Q: The target is the iron-sulfur cluster carrier protein: MSNCGSCPSSKSCNKEQSSCGVSNNPKNKINRIIGVMSGKGGVGKSTSTALIAKSLRKKGYKVGILDADITGPSIPRLLGVSNLRANTIDGELHPVISKDDIKVMSLNLLIEDENQPVIWRGAMISNAVKQFYTDVIWGDLDYLIIDMPPGTGDVALTVMQSIPLNGVVMISVPQDMVSMIVSKAVNMVKKMNIDIIGVVENMSYILCPDCGKKIRIFNSNNSRDFLDEMNLNLLGSLPMNSEIGNVSVGIYESDENLDDLFNPIVNNMLNSLNKIENEKYIISTI

The starting minibinder is: MKEELEEFLEENYDKFQKLSKENKEELIEYFKLIGEKKDDKIAKMLLNLVKAYFEELVKKLEEAKR

The predicted pose of the binder on its target:
Amino acid sequence: MSNCGSCPSSKSCNKEQSSCGVSNNPKNKINRIIGVMSGKGGVGKSTSTALIAKSLRKKGYKVGILDADITGPSIPRLLGVSNLRANTIDGELHPVISKDDIKVMSLNLLIEDENQPVIWRGAMISNAVKQFYTDVIWGDLDYLIIDMPPGTGDVALTVMQSIPLNGVVMISVPQDMVSMIVSKAVNMVKKMNIDIIGVVENMSYILCPDCGKKIRIFNSNNSRDFLDEMNLNLLGSLPMNSEIGNVSVGIYESDENLDDLFNPIVNNMLNSLNKIENEKYIISTI
Amino acid sequence: MKEELEEFLEENYDKFQKLSKENKEELIEYFKLIGEKKDDKIAKMLLNLVKAYFEELVKKLEEAKR
């Protein structure tokens, strides 16, 4: 167990970079690190990650995305950087930068030939995320958004153990809310002593094309009861929308509509994160 | 880059030889990928990933001996 903060002699103590858990590159100042996760694949996690990041960027924050879900090229594609490759400058690895001025890093951006598929094993993904956090020159960021590996397996656990997340946003669909999929993921995060900022319920309703009324296929009382039982904040609900599920960065027709959907979610996320940090500050001063 | 890869292989040759044929072949493909990288920083980062996977494979092999 690390006791660097209690060491009476700082002259002989190795710096916090090696002995006190995961350390930041001294060129980086990252104010908040948010993990975006889901209990399973196919719930719109990576699309939500990209749209949360874009919403934060439109608010004027400095934003980076660390892609830890590399089973497909979803983050680089969603950010329009699939044709770019990360490179080194003066011996240091730098992220690619999207046209929206979002810094992006992914294992897929280190491979020169997209036609040579490489199967990355879980231990490799976990270590890549750690190295991307510690070694990549992110510079000053207000937010680093990590697109977590899907599911609740060892890779997701290792990322949560290795990266000092300020909190987690859970992406789920209504049918998973009434099953063990979401509760298992929530319990895993709580066991790691990581705060859950809240839940985004994707594919929650259909908009009536004639009147705009929300039409829910699944009983919303069950989702609300589950959130209450788990003491979880609902950050917002998203419609079934093919553009959300299939967004290609820079090609979707409804940029304003997608922004309108995600801006309230991000506002709720920021409010929840602020409350969590304030509660931790009060506790630390007692 | 090539020196770091050769050093790793020399230091771990005995453990590598104990792995299954399938795991050895997979690791060799990763080593080829690393050896092809012109950027030393990227190659070193990739080598660290393969080291982590190799250590996991060795750990599983040692646990299976029980």

A: All structures and binding effects here are computed rather than measured, so they may be mistaken.

Q: The first step is E26A, in the binder's helix 2, where Glu26 forms a salt bridge with target Arg121. True or false: the variant and the start are predicted to bind about equally.

A: False; predicted binding is worse, so the start remains the incumbent. Alanine hardly reaches Arg121, and losing the charge pair probably explains the drop.

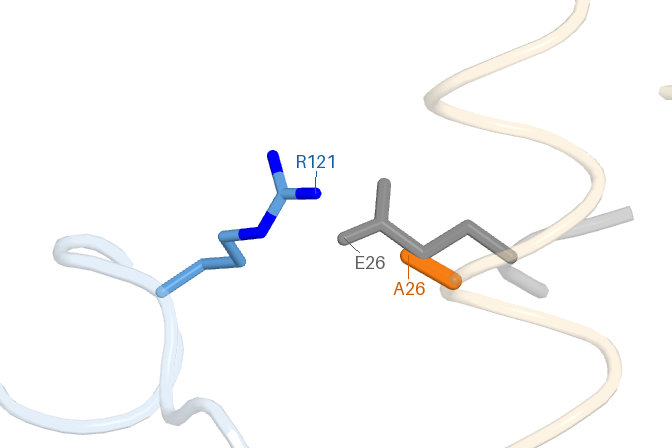
E26A beside target Arg121, with the old side chain gray, the new one orange and target residues blue. Each close-up shows one of several predicted models, with close polar atoms joined by dashes; a bond that most other predictions lack is treated as absent in the text.

Q: Binder Ile42, in helix 3, rests against target Leu93 and Leu110. Would I42F be expected to give me a better binder?

A: No, a far worse one. No reliable bound arrangement emerges, perhaps because the rigid ring is too bulky for the space beside those leucines.

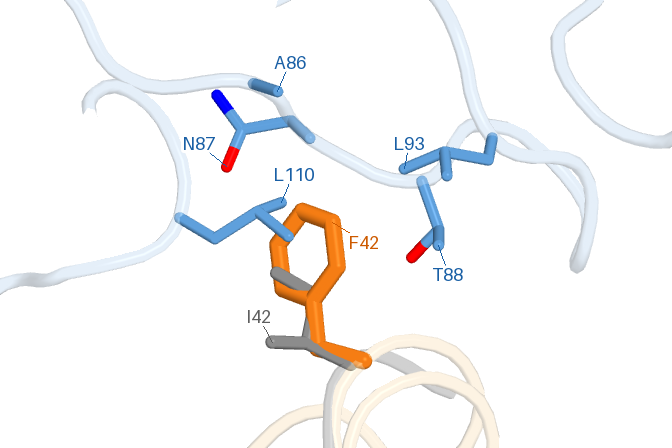
I42F among target Ala86, Asn87, Thr88, Leu93 and Leu110.

Q: Tyr53, in binder helix 3, lies against target Arg121 and Met124. How does Y53Q change predicted binding?

A: It leaves it about as is, so Tyr53 stays. Glutamine touches the same partners, and binder Ala52 picks up target Ala123. The aromatic ring seems dispensable.

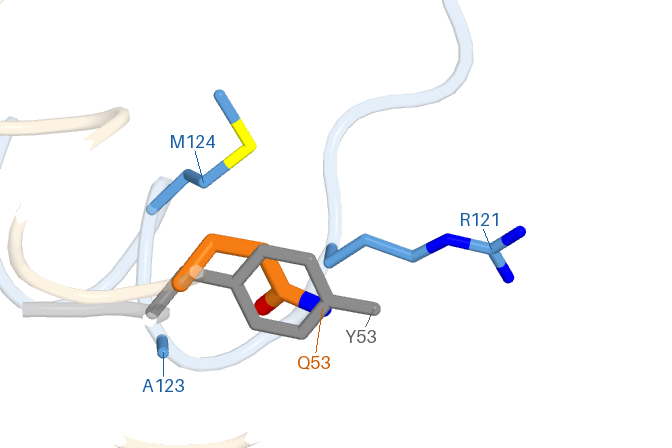
Y53Q with target Arg121, Ala123 and Met124.

Q: Ile34, in binder helix 2, has no lasting target contact. Is it true that I34V and the incumbent should bind about equally?

A: No; the variant is predicted to bind better and becomes the incumbent. Val34 also lacks lasting contact, but binder Lys41 gains a salt bridge to target Asp135, and binder Glu56 meets target Ala123. The smaller side chain may let the helices settle differently.

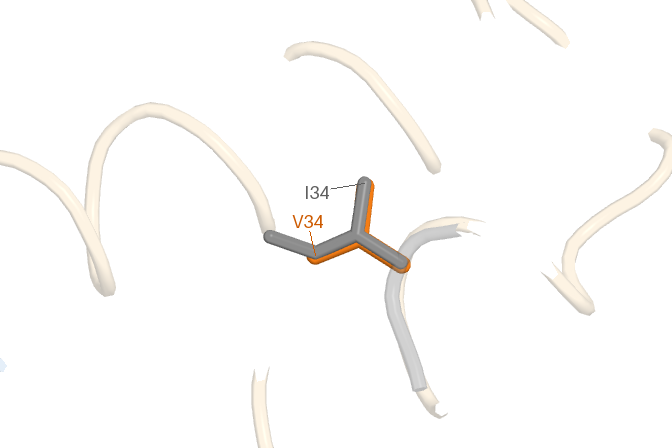
I34V, with no target residue close enough to draw.

Q: Lys41, in binder helix 3, touches target Thr88 besides pairing with Asp135. Would ordering K41H get me a better binder?

A: No, predicted binding is far worse. Histidine touches target Thr88 and Gly91 without the salt bridge, while binder Met45 and Asn48 lose their hydrogen bonds to target Gln131. The ring may displace the helix, which could matter more than the lost charge.

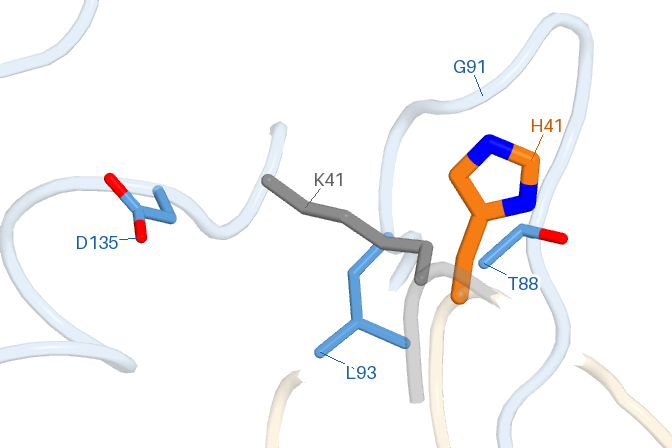
K41H with target Thr88, Gly91, Leu93 and Asp135.

Q: Binder loop residue Asp39 touches and hydrogen-bonds to target Thr88. Briefly, what does D39Q do?

A: Computed binding stays about level, so Asp39 remains. Glutamine keeps those contacts and adds hydrogen bonds to target Asn87 and the Thr88 backbone. These may merely replace bonds to water.

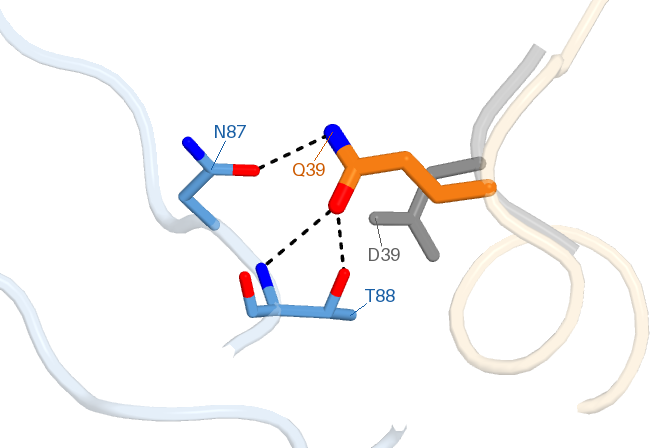
D39Q beside target Asn87 and Thr88.

Q: Met45, in binder helix 3, contacts target Leu93, Gln131 and Phe132, and its backbone hydrogen-bonds to Gln131. My claim is that M45V binds about like the incumbent. True or false?

A: False; modelled binding improves, and the swap is carried forward. Valine keeps only the Gln131 contacts, and binder Ile42 loses target Leu93. The contacts don't explain the gain, though a compact hydrophobic side chain may be easier to accommodate.

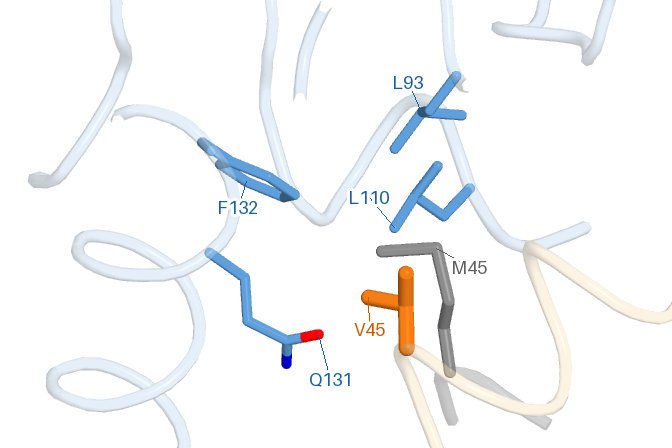
M45V with target Leu93, Leu110, Gln131 and Phe132.

Q: Leu49, in binder helix 3, sits against target Trp120, Met124, Asn127 and Ala128. Would L49M give me a better binder than I have now?

A: Yes, by prediction, and it becomes the incumbent. Methionine touches target Leu107, Trp120, Met124 and Ala128, and its backbone hydrogen-bonds to Asn127. Binder Leu33 also gains Trp120. Removing leucine's branch may let the helix seat better and form that backbone bond.

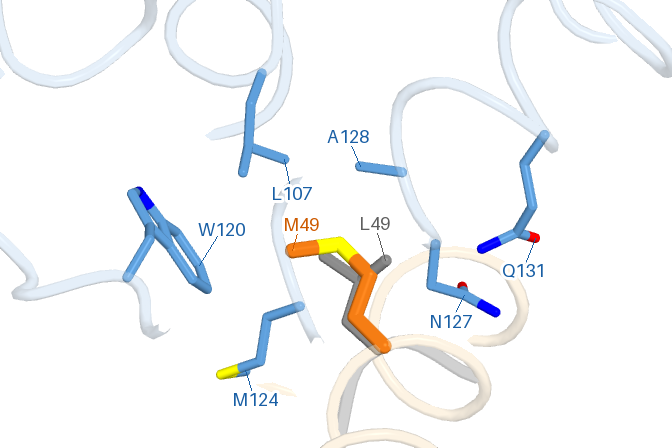
L49M among target Leu107, Trp120, Met124, Asn127 and Ala128.

Q: Phe54, in binder helix 3, makes no consistent target contact. How does F54Q affect binding?

A: It sharply erodes predicted binding. Glutamine makes no consistent contact either, and binder Met49 loses its backbone bond to target Asn127. Phenylalanine probably supports the binder's own core, a job that suits a polar amide poorly.

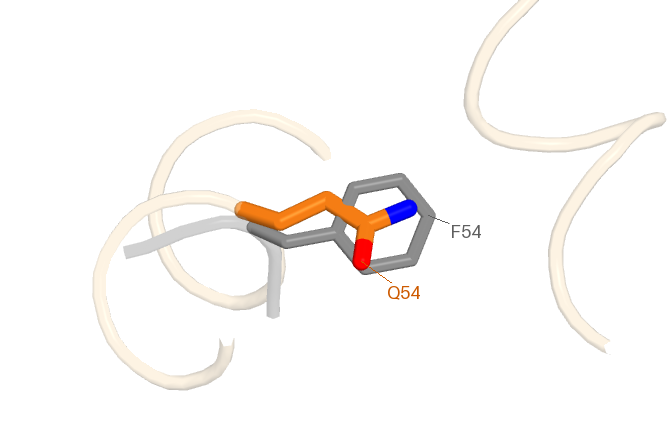
F54Q, with no target residue near enough to show.

Q: Binder Lys41 now touches target Thr88 and Leu93 and pairs with Asp135. True or false: K41V and the incumbent bind about equally.

A: True in the predictions, so Lys41 stays. Valine lies against target Thr88, Gly91 and Leu93. The salt bridge appears optional, which suggests histidine's trouble is its fit.

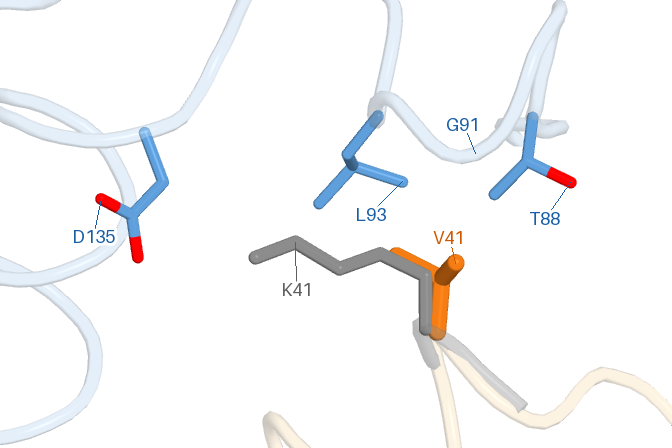
K41V with target Thr88, Gly91, Leu93 and Asp135.

Q: Binder Val45 holds target Gln131 through packing and a backbone hydrogen bond. Would V45S be a better binder to order?

A: No, it is expected to be worse. Serine keeps the backbone bond and adds another hydrogen bond to Gln131, and binder Met49 gains packing against target Asn127. However, binder Asn48 loses Gln131 and binder Lys41 loses its salt bridge. Small size alone seems insufficient without some nonpolar bulk.

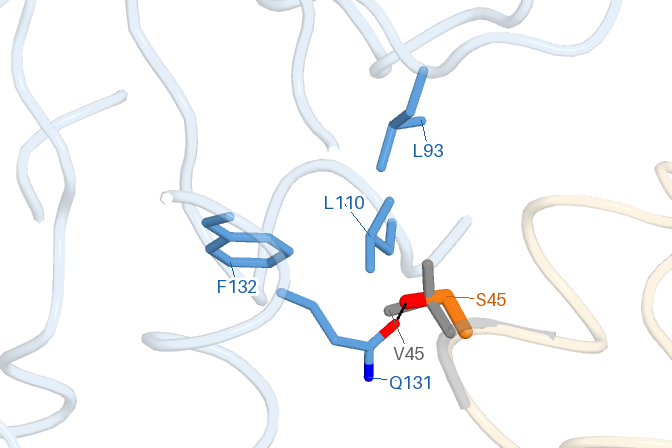
V45S with target Leu93, Leu110, Gln131 and Phe132.

Q: Glu7, in binder helix 1, has no stable partner on the target. What does E7K do to binding?

A: Predicted binding is essentially unchanged, and the swap is dropped. Lysine finds no stable partner either, so the charge reversal probably falls outside the interface.

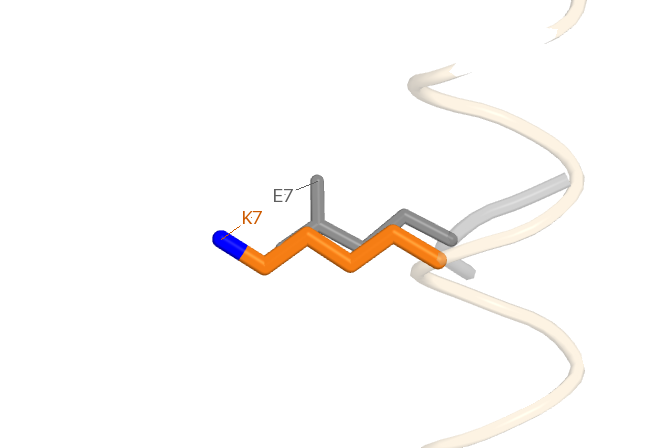
E7K, with no target residue within drawing range.

Q: Binder Met49 touches target Leu107, Trp120, Met124 and Ala128, with its backbone bonded to Asn127. Suppose I claim that M49A binds about like the incumbent?

A: The predictions agree, and Met49 stays. Alanine keeps Met124 and the backbone bond. Binder Leu46 takes up target Trp120, while binder Leu33 moves from Trp120 to target Ile111 and Val118. Neighbours seem to compensate, and the backbone bond, absent with leucine, may matter more than side-chain reach.

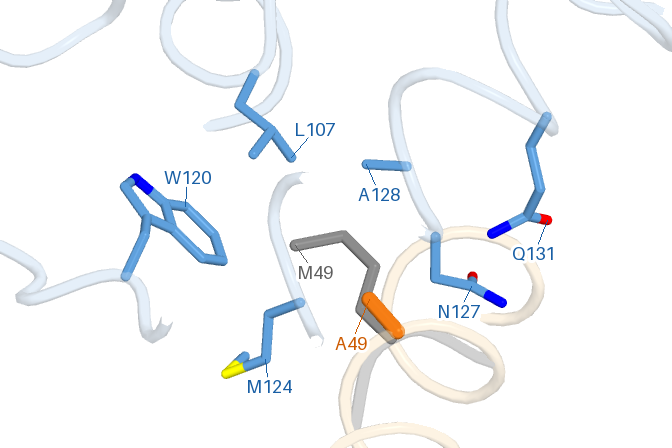
M49A among target Leu107, Trp120, Met124, Asn127 and Ala128.

Q: Glu56, in binder helix 3, leans on target Ala123. Would E56K give me a better binder?

A: No, its computed binding is equivalent, so Glu56 remains. Lysine also touches Ala123, a contact apparently indifferent to charge.

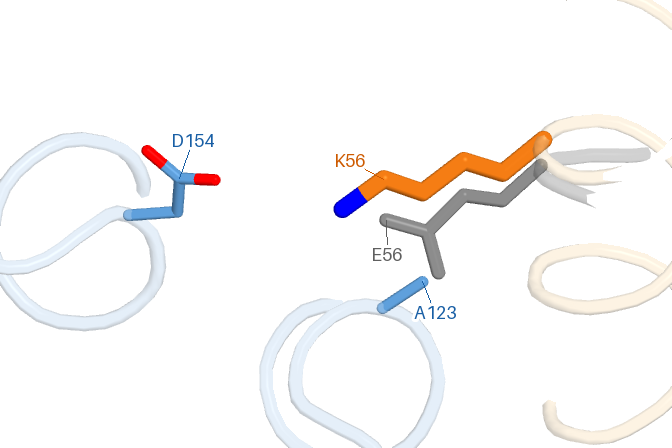
E56K with target Ala123 and Asp154.

Q: Binder Glu26 still forms its salt bridge with target Arg121. How does E26Y change binding?

A: It weakens predicted binding, so the incumbent stands. Tyrosine hydrogen-bonds to the backbones of target Ile119 and Arg121 and lies against Arg121 and Met124. Binder Tyr53 gains target Ala123, while binder Leu33 loses target Trp120. As with alanine, the missing negative charge is the likely cost.

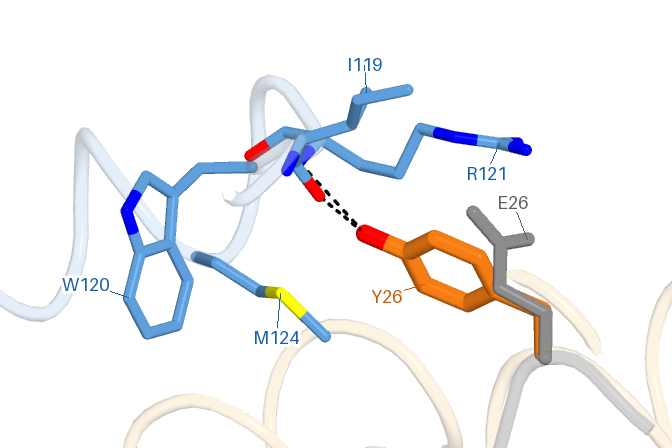
E26Y with target Ile119, Trp120, Arg121 and Met124.

Q: Which design comes out best overall?

A: I34V+M45V+L49M, which has a confidently modelled interface and is predicted to bind far better than the start: MKEELEEFLEENYDKFQKLSKENKEELIEYFKLVGEKKDDKIAKVLLNMVKAYFEELVKKLEEAKR

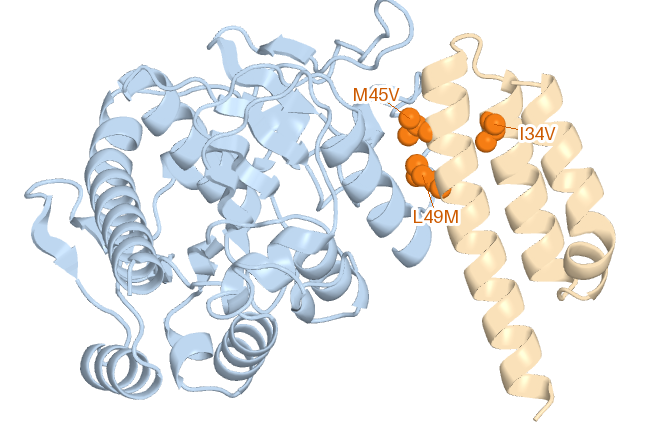
The final complex, with the target pale blue, the binder pale orange and the I34V+M45V+L49M side chains as orange spheres.

Q: What does this target want from a binder?

A: The predictions favor helices 2 and 3 covering the hydrophobic surface around target Leu110, Trp120 and Met124, with polar links to Arg121, Asn127 and Gln131. Binder Tyr30, Lys37 and Asn48 supply hydrogen bonds, though no step tests them.

On the binder, they favor glutamate at 26, isoleucine over a ring at 42, compact nonpolar valine at 45, and methionine or alanine over leucine at 49. Away from direct contact, they favor valine at 34 and phenylalanine at 54. Positions 7, 39, 53 and 56 tolerate the swaps tried, and 41 accepts lysine or valine.

They argue against removing the charge at 26, and against histidine at 41, phenylalanine at 42, serine at 45 and glutamine at 54. Extra hydrogen bonds alone do not promise better predicted binding.